Target, a MoaD/ThiS family protein from a Bacillota bacterium: MKVKFFASIRDCAGVKEDTVAFSGTVGELLQFLSKRYGDSFRKAVLAGDQVSDRVIILVNGRNIVHLAGTDTVLGEEDEVSIFPVVAGG

Starting nanobody (VHH): QVQLVESGGGLVQPGGSLRLSCAASGITSDIFYAGWYRQAPGKQRELVARSYLDGGTDYADSVKGRFTISRDNDKSTVYLQMNSLKPEDTAVYYCNILYFDEDEEVFVSSWGQGTQVTVSS

Folding the sequences together gives this model.
């Protein structure tokens, strides 16, 4: 599967995207990626065991809040995009 | 630049109704979600209702069946119909929207200035 990182999430990961052999939930993916990219990435994308409210995660262009949230099931053909949420003016 | 203007607040008796409006300007992309939060004196701001781009909604348990959120995407306006109002609904109500900034490739969370709702006999 492909994971894309945007803006400050890209800075935490150090790459624009990653191709991983992974199947599981969004929550499990974030744990896997946090081990790969380190603690600054973990703090950006996770709040405890839950997806941080400071990111938006899309699976094939669809926000996980319209799927099963953290429990959304991912397969090898899926594309995941991780964006930060910033405060507007 | 995105600007949010709330209106429709005021003083109402228990059992009454109000309709809040939040008009957004300066938005050039779809609003991913829009909603209403409220903050009573000495309390934390809490979610009241949220509407998502695909039509899904969330409501706080305390307002289910009494409040209805709706959107007019053509006018970039979000509404909150508040029926059967109670003194505990007294708060400043804030509009909040989430939209995508294509230039910065980030989602942006923007807030209105708030409108006072007071439910008192």
């Amino acid at each position: 599967m492909k994971v894309k990182f945007f803006a400050s999430i890209r800075d935490c990961a150090g790459v624009k995207e990653d191709t991983v052999a992974f199947s599981g939930t969004v929550g499990e993916l974030l744990q896997f990626l946090s081990k790969r990219y380190g603690d600054s990435f973990r703090k950006a994308v996770l709040a405890g065991d839950q997806v941080s409210d400071r990111v938006i995660i899309l699976v094939n262009g669809r926000n996980i809040v319209h799927l099963a949230g953290t429990d959304t099931v991912l397969g090898e053909e899926d594309e995941v995009s991780i964006f930060p949420v910033v405060a507007g003016g | 630049q995105v600007q949010l203007v709330e209106s429709g607040g005021g003083l109402v008796q228990p059992g009454g109704s109000l309709r809040l409006s939040c008009a957004a300007s300066g938005i050039t992309s779809d609003i991913f979600y829009a909603g209403w939060y409220r903050q009573a004196p000495g309390k934390q701001r809490e979610l009241v209702a949220r509407s998502y781009l695909d039509g899904g909604t969330d409501y706080a348990d305390s307002v289910k069946g009494r409040f209805t959120i709706s959107r007019d995407n053509d006018k970039s306006t979000v509404y909150l119909q508040m029926n059967s109002l109670k003194p505990e609904d007294t708060a400043v109500y804030y509009c909040n929207i989430l939209y995508f900034d294509e230039d910065e490739e980030v989602f942006v969370s923007s807030w209105g200035q708030g409108t006072q709702v007071t439910v008192s006999s």

The site centred on the target's C-terminal strand, which leads into a glycine tail. The binder's CDR3 paired with it through backbone hydrogen bonds, from F107 to target P84 and V86 and from S109 to target V86 and G88. CDR3 side chains also covered the target's F6, I56, F83 and V85, while CDR2 met a second patch at R62, V65 and H66.

Residues are numbered sequentially along each chain, not by an antibody scheme. All structures and effects on binding described here were computed, and none was measured. Each variant was built on the best design so far, the current lead, which at first was the starting nanobody.

## Variant 1

V106S and S109D changed the binder's pairing strand, where V106 had rested on target P84 and V86 and S109 had bonded to V86 and G88 through its backbone. The pair was predicted to destabilize the complex severely, and no reliable pose emerged. Losing a nonpolar contact or placing a charge beside the paired strands could each have been responsible.

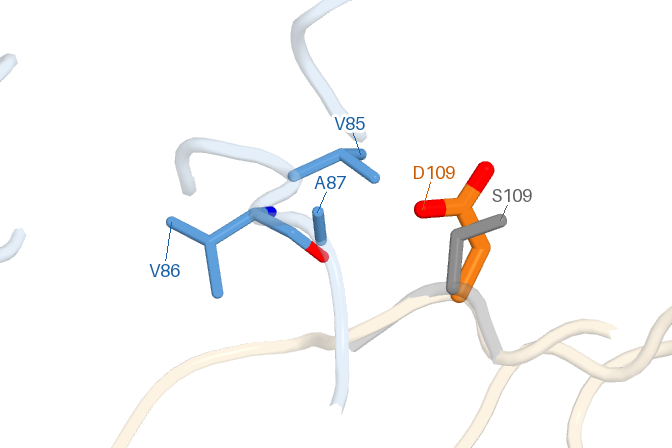
S109D laid onto the earlier design's pose near target V85, V86 and A87, with the old side chain gray, the new one orange and target residues blue. The close-ups each come from a single predicted structure, whose polar contacts are dashed; the description keeps to bonds found in a majority of the models.

## Variant 2

L98A shortened a binder side chain that lay against target I56 and V85, and S109A removed the hydroxyl from the strand-pairing serine. Predicted affinity fell sharply, with no dependable placement of the binder. Alanine probably left the hydrophobic patch poorly covered at 98, although the two changes were not separated.

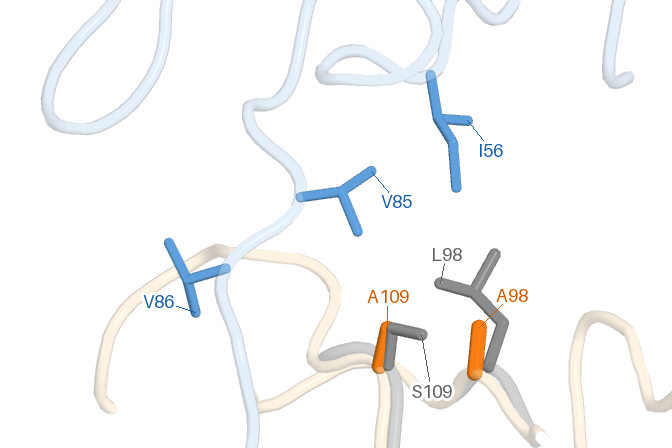
S109A and L98A with target I56, V85 and V86.

## Variant 3

F107E replaced the binder ring that covered target I56, F83 and V85, and V108F enlarged a residue that only grazed V86, A87 and G88. The variant was predicted to bind far more weakly, and its pose was uncertain. Burying a carboxylate among nonpolar side chains is costly, which made F107E the likelier cause.

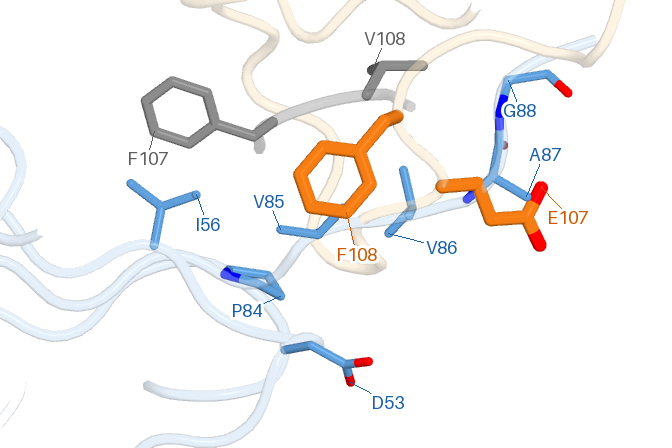
F107E and V108F laid onto the earlier design's pose, near target I56 and P84 through G88.

## Variant 4

L98A, E104P, V106T and S109A all fell in CDR3. Binder L98 had touched target I56 and V85, E104 had brushed A7, V106 had met P84 and V86, and S109 had paired with V86 and G88. The set was expected to hurt badly, and no credible pose was found. It included both changes of variant 2, so the proline and threonine were not needed to explain the loss.

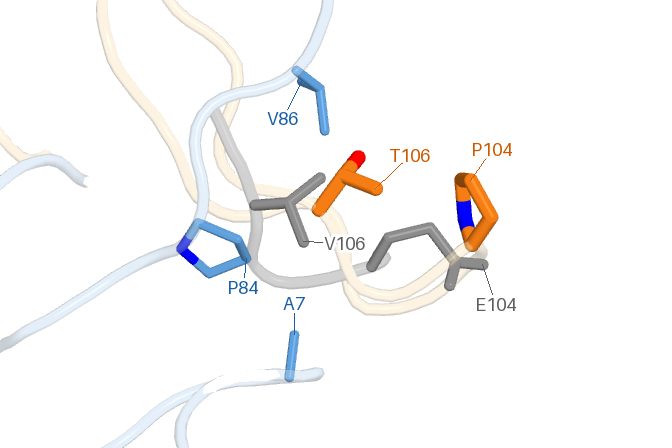
V106T and E104P with target A7, P84 and V86.

## Variant 5

E105W placed a large ring where the binder's glutamate had leaned on target F6, and S110R lengthened a residue that scarcely reached G88. Predicted affinity fell. W105 still lay on F6, and R110 gained both packing and a hydrogen bond to the backbone of G88. These contacts did not explain the decline.

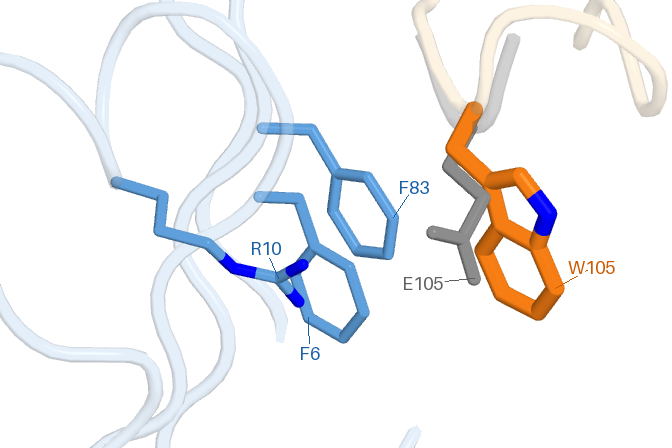
E105W with target F6, R10 and F83.

## Variant 6

V106M altered the binder's contact with target P84 and V86, while S110L altered its faint contact with G88. The combination was predicted to destabilize the complex. M106 kept both partners, L110 settled on G88, and binder Y33 gained a hydrogen bond to target N63 and contact with V65. Methionine may have supported the strand less well than the β-branched valine, but the contacts showed no clear defect.

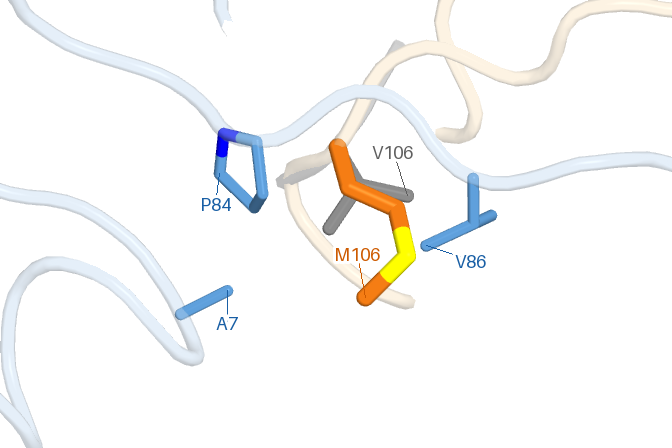
V106M with target A7, P84 and V86.

## Variant 7

Y33A and G56S changed binder residues with no persistent target contact. They came with V106T, at the contact with target P84 and V86, and S109T, at the backbone pairing with V86 and G88. The variant was predicted to bind much more weakly and could not be placed with confidence. Both threonines suit a strand in principle, so removing the Y33 ring may have mattered indirectly, though no change was isolated.

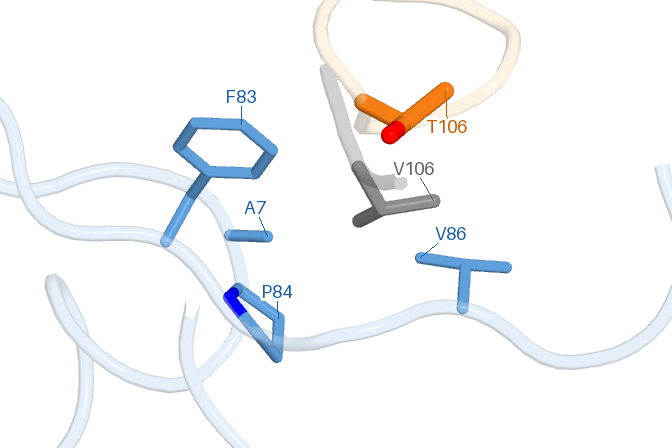
V106T with target A7, F83, P84 and V86.

## Variant 8

V106T was paired with S109L, again changing the binder residues that met target P84 and V86 and bonded to V86 and G88. This was expected to hurt binding. L109 preserved the backbone bonds, which need no particular side chain, but T106 touched only P84. Exchanging a methyl for a hydroxyl plausibly cost the contact with V86.

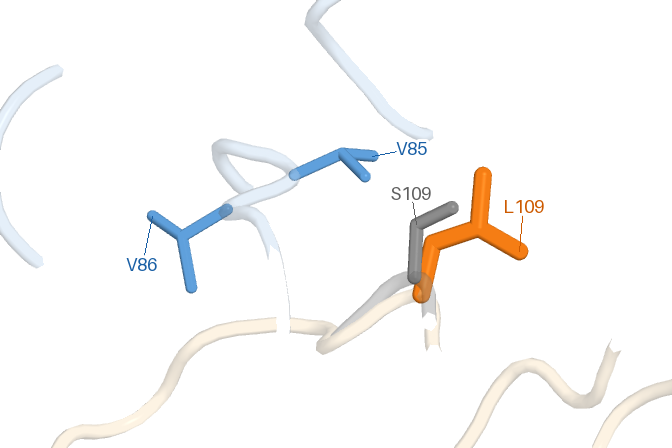
S109L with target V85 and V86.

## Variant 9

In CDR2, D54A removed the binder's salt bridge to target R62 and its hydrogen bond to H66, a residue it also lay against. G56R added a long side chain where there had been no lasting contact. Predicted affinity rose, and this variant became the current lead.

A54 still touched H66, R56 formed a hydrogen bond to the backbone of target V65, and binder F32 came onto target I56 and N63. The exposed salt bridge had perhaps been worth less than these new contacts.

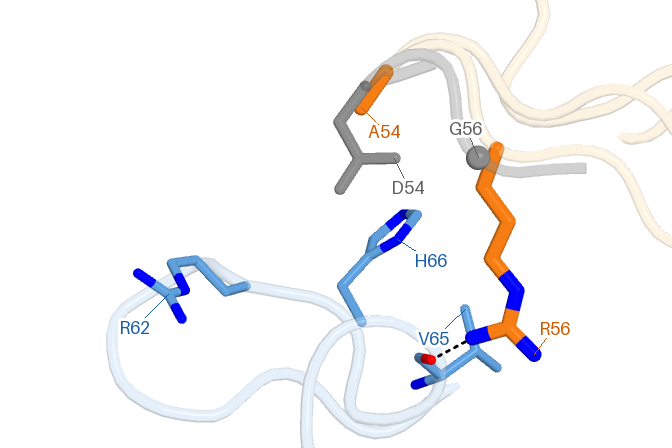
D54A and G56R with target R62, V65 and H66.

## Variant 10

F32L, Y52F, F100R and S109V were made together. In the current lead, binder F32 touched target I56, L58 and N63, Y52 covered V65 and H66, F100 lay on F83, and S109 paired with V86 and G88. The variant was predicted to bind more weakly.

L32 reached only I56, while F52 and R100 retained their partners. V109 kept the backbone bonds and added contact with V85, and binder E105 gained a salt bridge to target R10. Those gains may have been outweighed by thinner coverage at 32 or by putting a charge against F83.

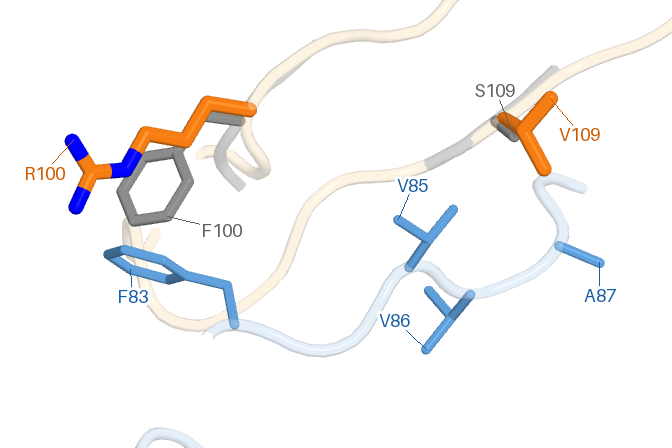
S109V and F100R with target F83, V85, V86 and A87.

## Variant 11

F32N and L98F changed the binder's cover over target I56, where F32 also met L58 and N63 and L98 also met V85. E104Q and S110L changed glancing contacts with A7 and G88. The set was predicted to destabilize the complex greatly, leaving no trustworthy pose. A polar residue at 32 and a bulkier one at 98 could both have spoiled the fit around I56.

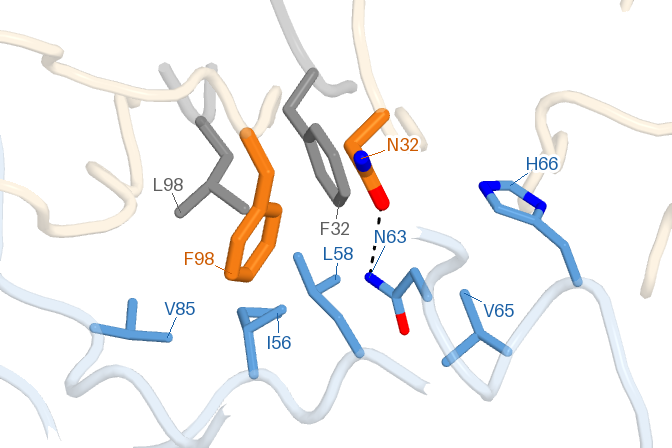
F32N and L98F with target I56, L58, N63, V65, H66 and V85.

## Variant 12

D30E lengthened a CDR1 residue with no stable target contact, and S110Q extended the binder serine that just reached target G88. The pair was expected to help, and both changes were carried forward into a new lead.

Q110 now lay against G88 and E30 stayed clear of the target, while binder F32 lost its contacts with I56 and N63. Glutamine's reach and neutral amide may have suited the exposed backbone of the tail. Length alone seemed insufficient, since arginine and leucine had also reached G88 in variants predicted to be weaker.

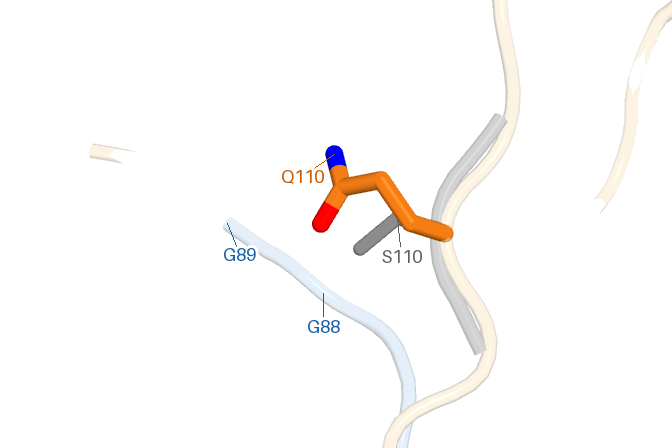
S110Q with target G88 and G89.

## Variant 13

A54E restored an acid where the binder's alanine only skimmed target H66. F107Y added a hydroxyl to the ring on I56, F83 and V85. Predicted affinity was essentially unchanged, and the current lead was kept. E54 lay on H66 and formed a salt bridge to R62, while Y107 preserved the ring contacts and the backbone bonds to P84 and V86. The salt bridge again appeared to be worth little.

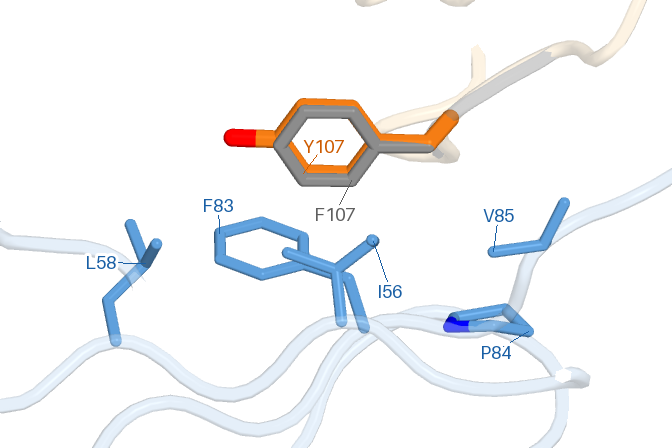
F107Y with target I56, L58, F83, P84 and V85.

## Variant 14

Y52T and F107M removed the binder rings that covered target V65 and H66 and target I56, F83 and V85, respectively. The variant was predicted to bind far more weakly, with no well-defined pose. Both patches probably benefited from a broad, flat side chain that neither threonine nor methionine could supply, but their shares of the loss were unknown.

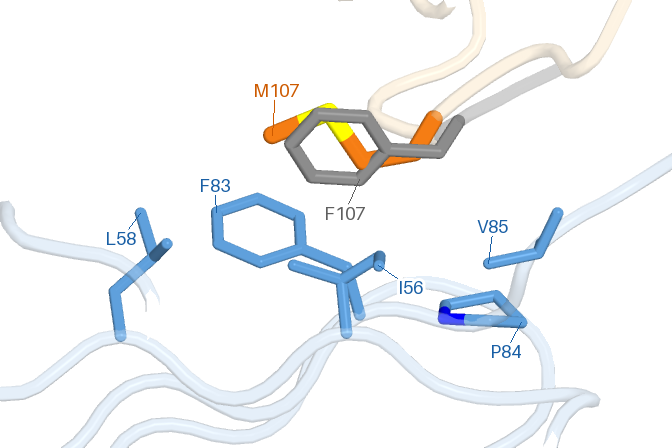
F107M with target I56, L58, F83, P84 and V85.

## Variant 15

F32I changed a binder residue that had no regular target contact in the current lead, and A54E again extended the one that grazed target H66. The pair was expected to make little difference, and neither was adopted here. I32 stayed off the target, while E54 lay against H66 and formed a hydrogen bond to it. A polar bond this near solvent may have done little more than replace one to water.

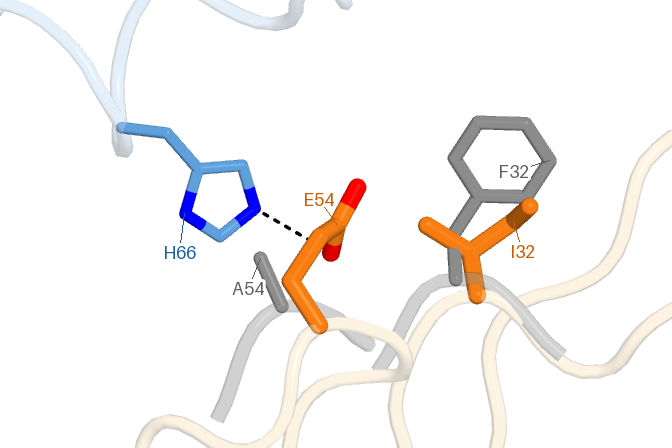
A54E and F32I with target H66.

## Variant 16

A34M changed a CDR1 residue outside the interface, and R56G removed the binder's hydrogen bond to the backbone of target V65. They were combined with A54E, beside H66, and F107Y, over I56, F83 and V85. The set was predicted to stabilize the complex and became the current lead.

M34 and G56 made no sustained target contact, E54 rested on H66, and Y107 kept its predecessor's contacts. Binder F32 now lay on target N63, V65 and H66. Because A54E with F107Y had been neutral in variant 13, the gain pointed to A34M, R56G or both, possibly through repositioning F32.

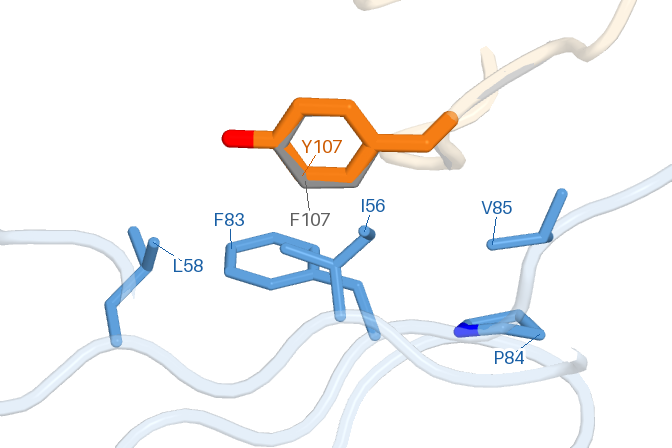
F107Y with target I56, L58, F83, P84 and V85.

## Variant 17

Y52W enlarged the binder ring on target V65 and H66. Q110N shortened the side chain that lay on G88 and, in the current lead, formed a hydrogen bond to the backbone of G89. Predicted affinity fell. W52 kept its partners, but binder F32 lost V65, and N110 touched G88 without the bond to G89. Tryptophan may have crowded F32, and asparagine was probably too short to reach the last residue.

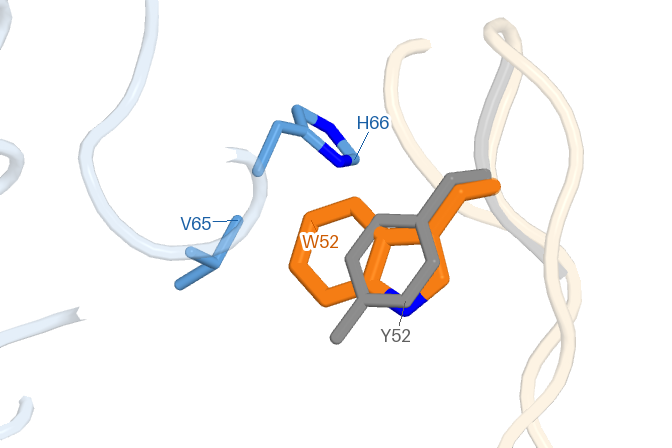
Y52W with target V65 and H66.

## Variant 18

E54W put a bulky ring at the binder's contact with target H66, and Y107V shrank the residue spanning I56, F83 and V85. The pair was predicted to destabilize the complex severely, and no convincing pose remained. Valine was probably too small to span that patch, consistent with the other nonaromatic residues tried at 107, although tryptophan could also have clashed near H66.

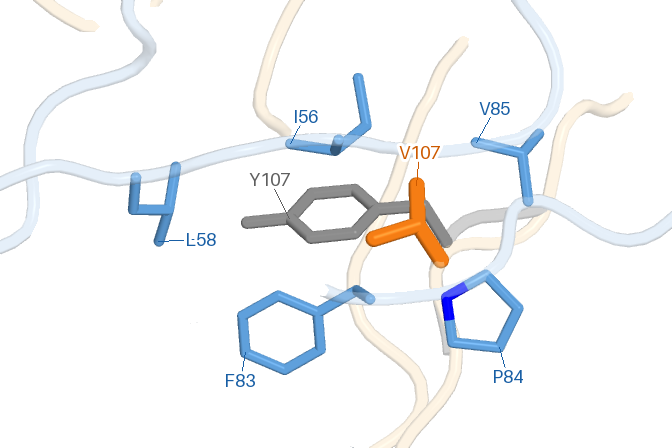
Y107V with target I56, L58, F83, P84 and V85.

## Final design

The best design overall was variant 16: QVQLVESGGGLVQPGGSLRLSCAASGITSEIFYMGWYRQAPGKQRELVARSYLEGGTDYADSVKGRFTISRDNDKSTVYLQMNSLKPEDTAVYYCNILYFDEDEEVYVSQWGQGTQVTVSS

It differed from the start by D30E, A34M, D54E, F107Y and S110Q, with binder position 56 back at glycine. It was predicted to bind much more tightly than the starting nanobody, and its interface was modelled with confidence.

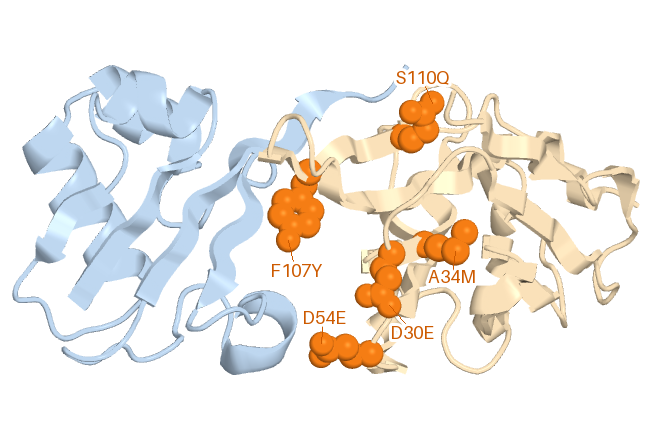
The whole final complex, with the target pale blue, the binder pale orange and side chains that differ from the start as orange spheres.

## What the predictions favored

The predictions favored a CDR3 strand paired through binder 107 and 109 with the target's backbone at P84, V86 and G88. Beside it, the hydrophobic patch of target I56, F83 and V85 was best served by phenylalanine or tyrosine at binder 107, leucine at 98 and phenylalanine at 100. Binder V106 covered P84 and V86, and E105 lay on F6. Serine remained the preferred residue at 109, and glutamine at 110 was long enough to meet both terminal glycines.

At the second patch, the predictions favored the rings of binder F32 and Y52 against target V65 and H66. Binder 54 accepted alanine or glutamate, and a salt bridge to target R62 was dispensable.

Since changes always came in groups, the cautions are inferences. The predictions argued against losing the ring at binder 52 or 107, resizing L98, making V106 polar, placing charge on the hydrophobic patch and introducing tryptophan at 52, 54 or 105. Extra polar bonds at the rim did not reliably raise predicted affinity, whereas every improved design kept the paired strand and its nonpolar cover.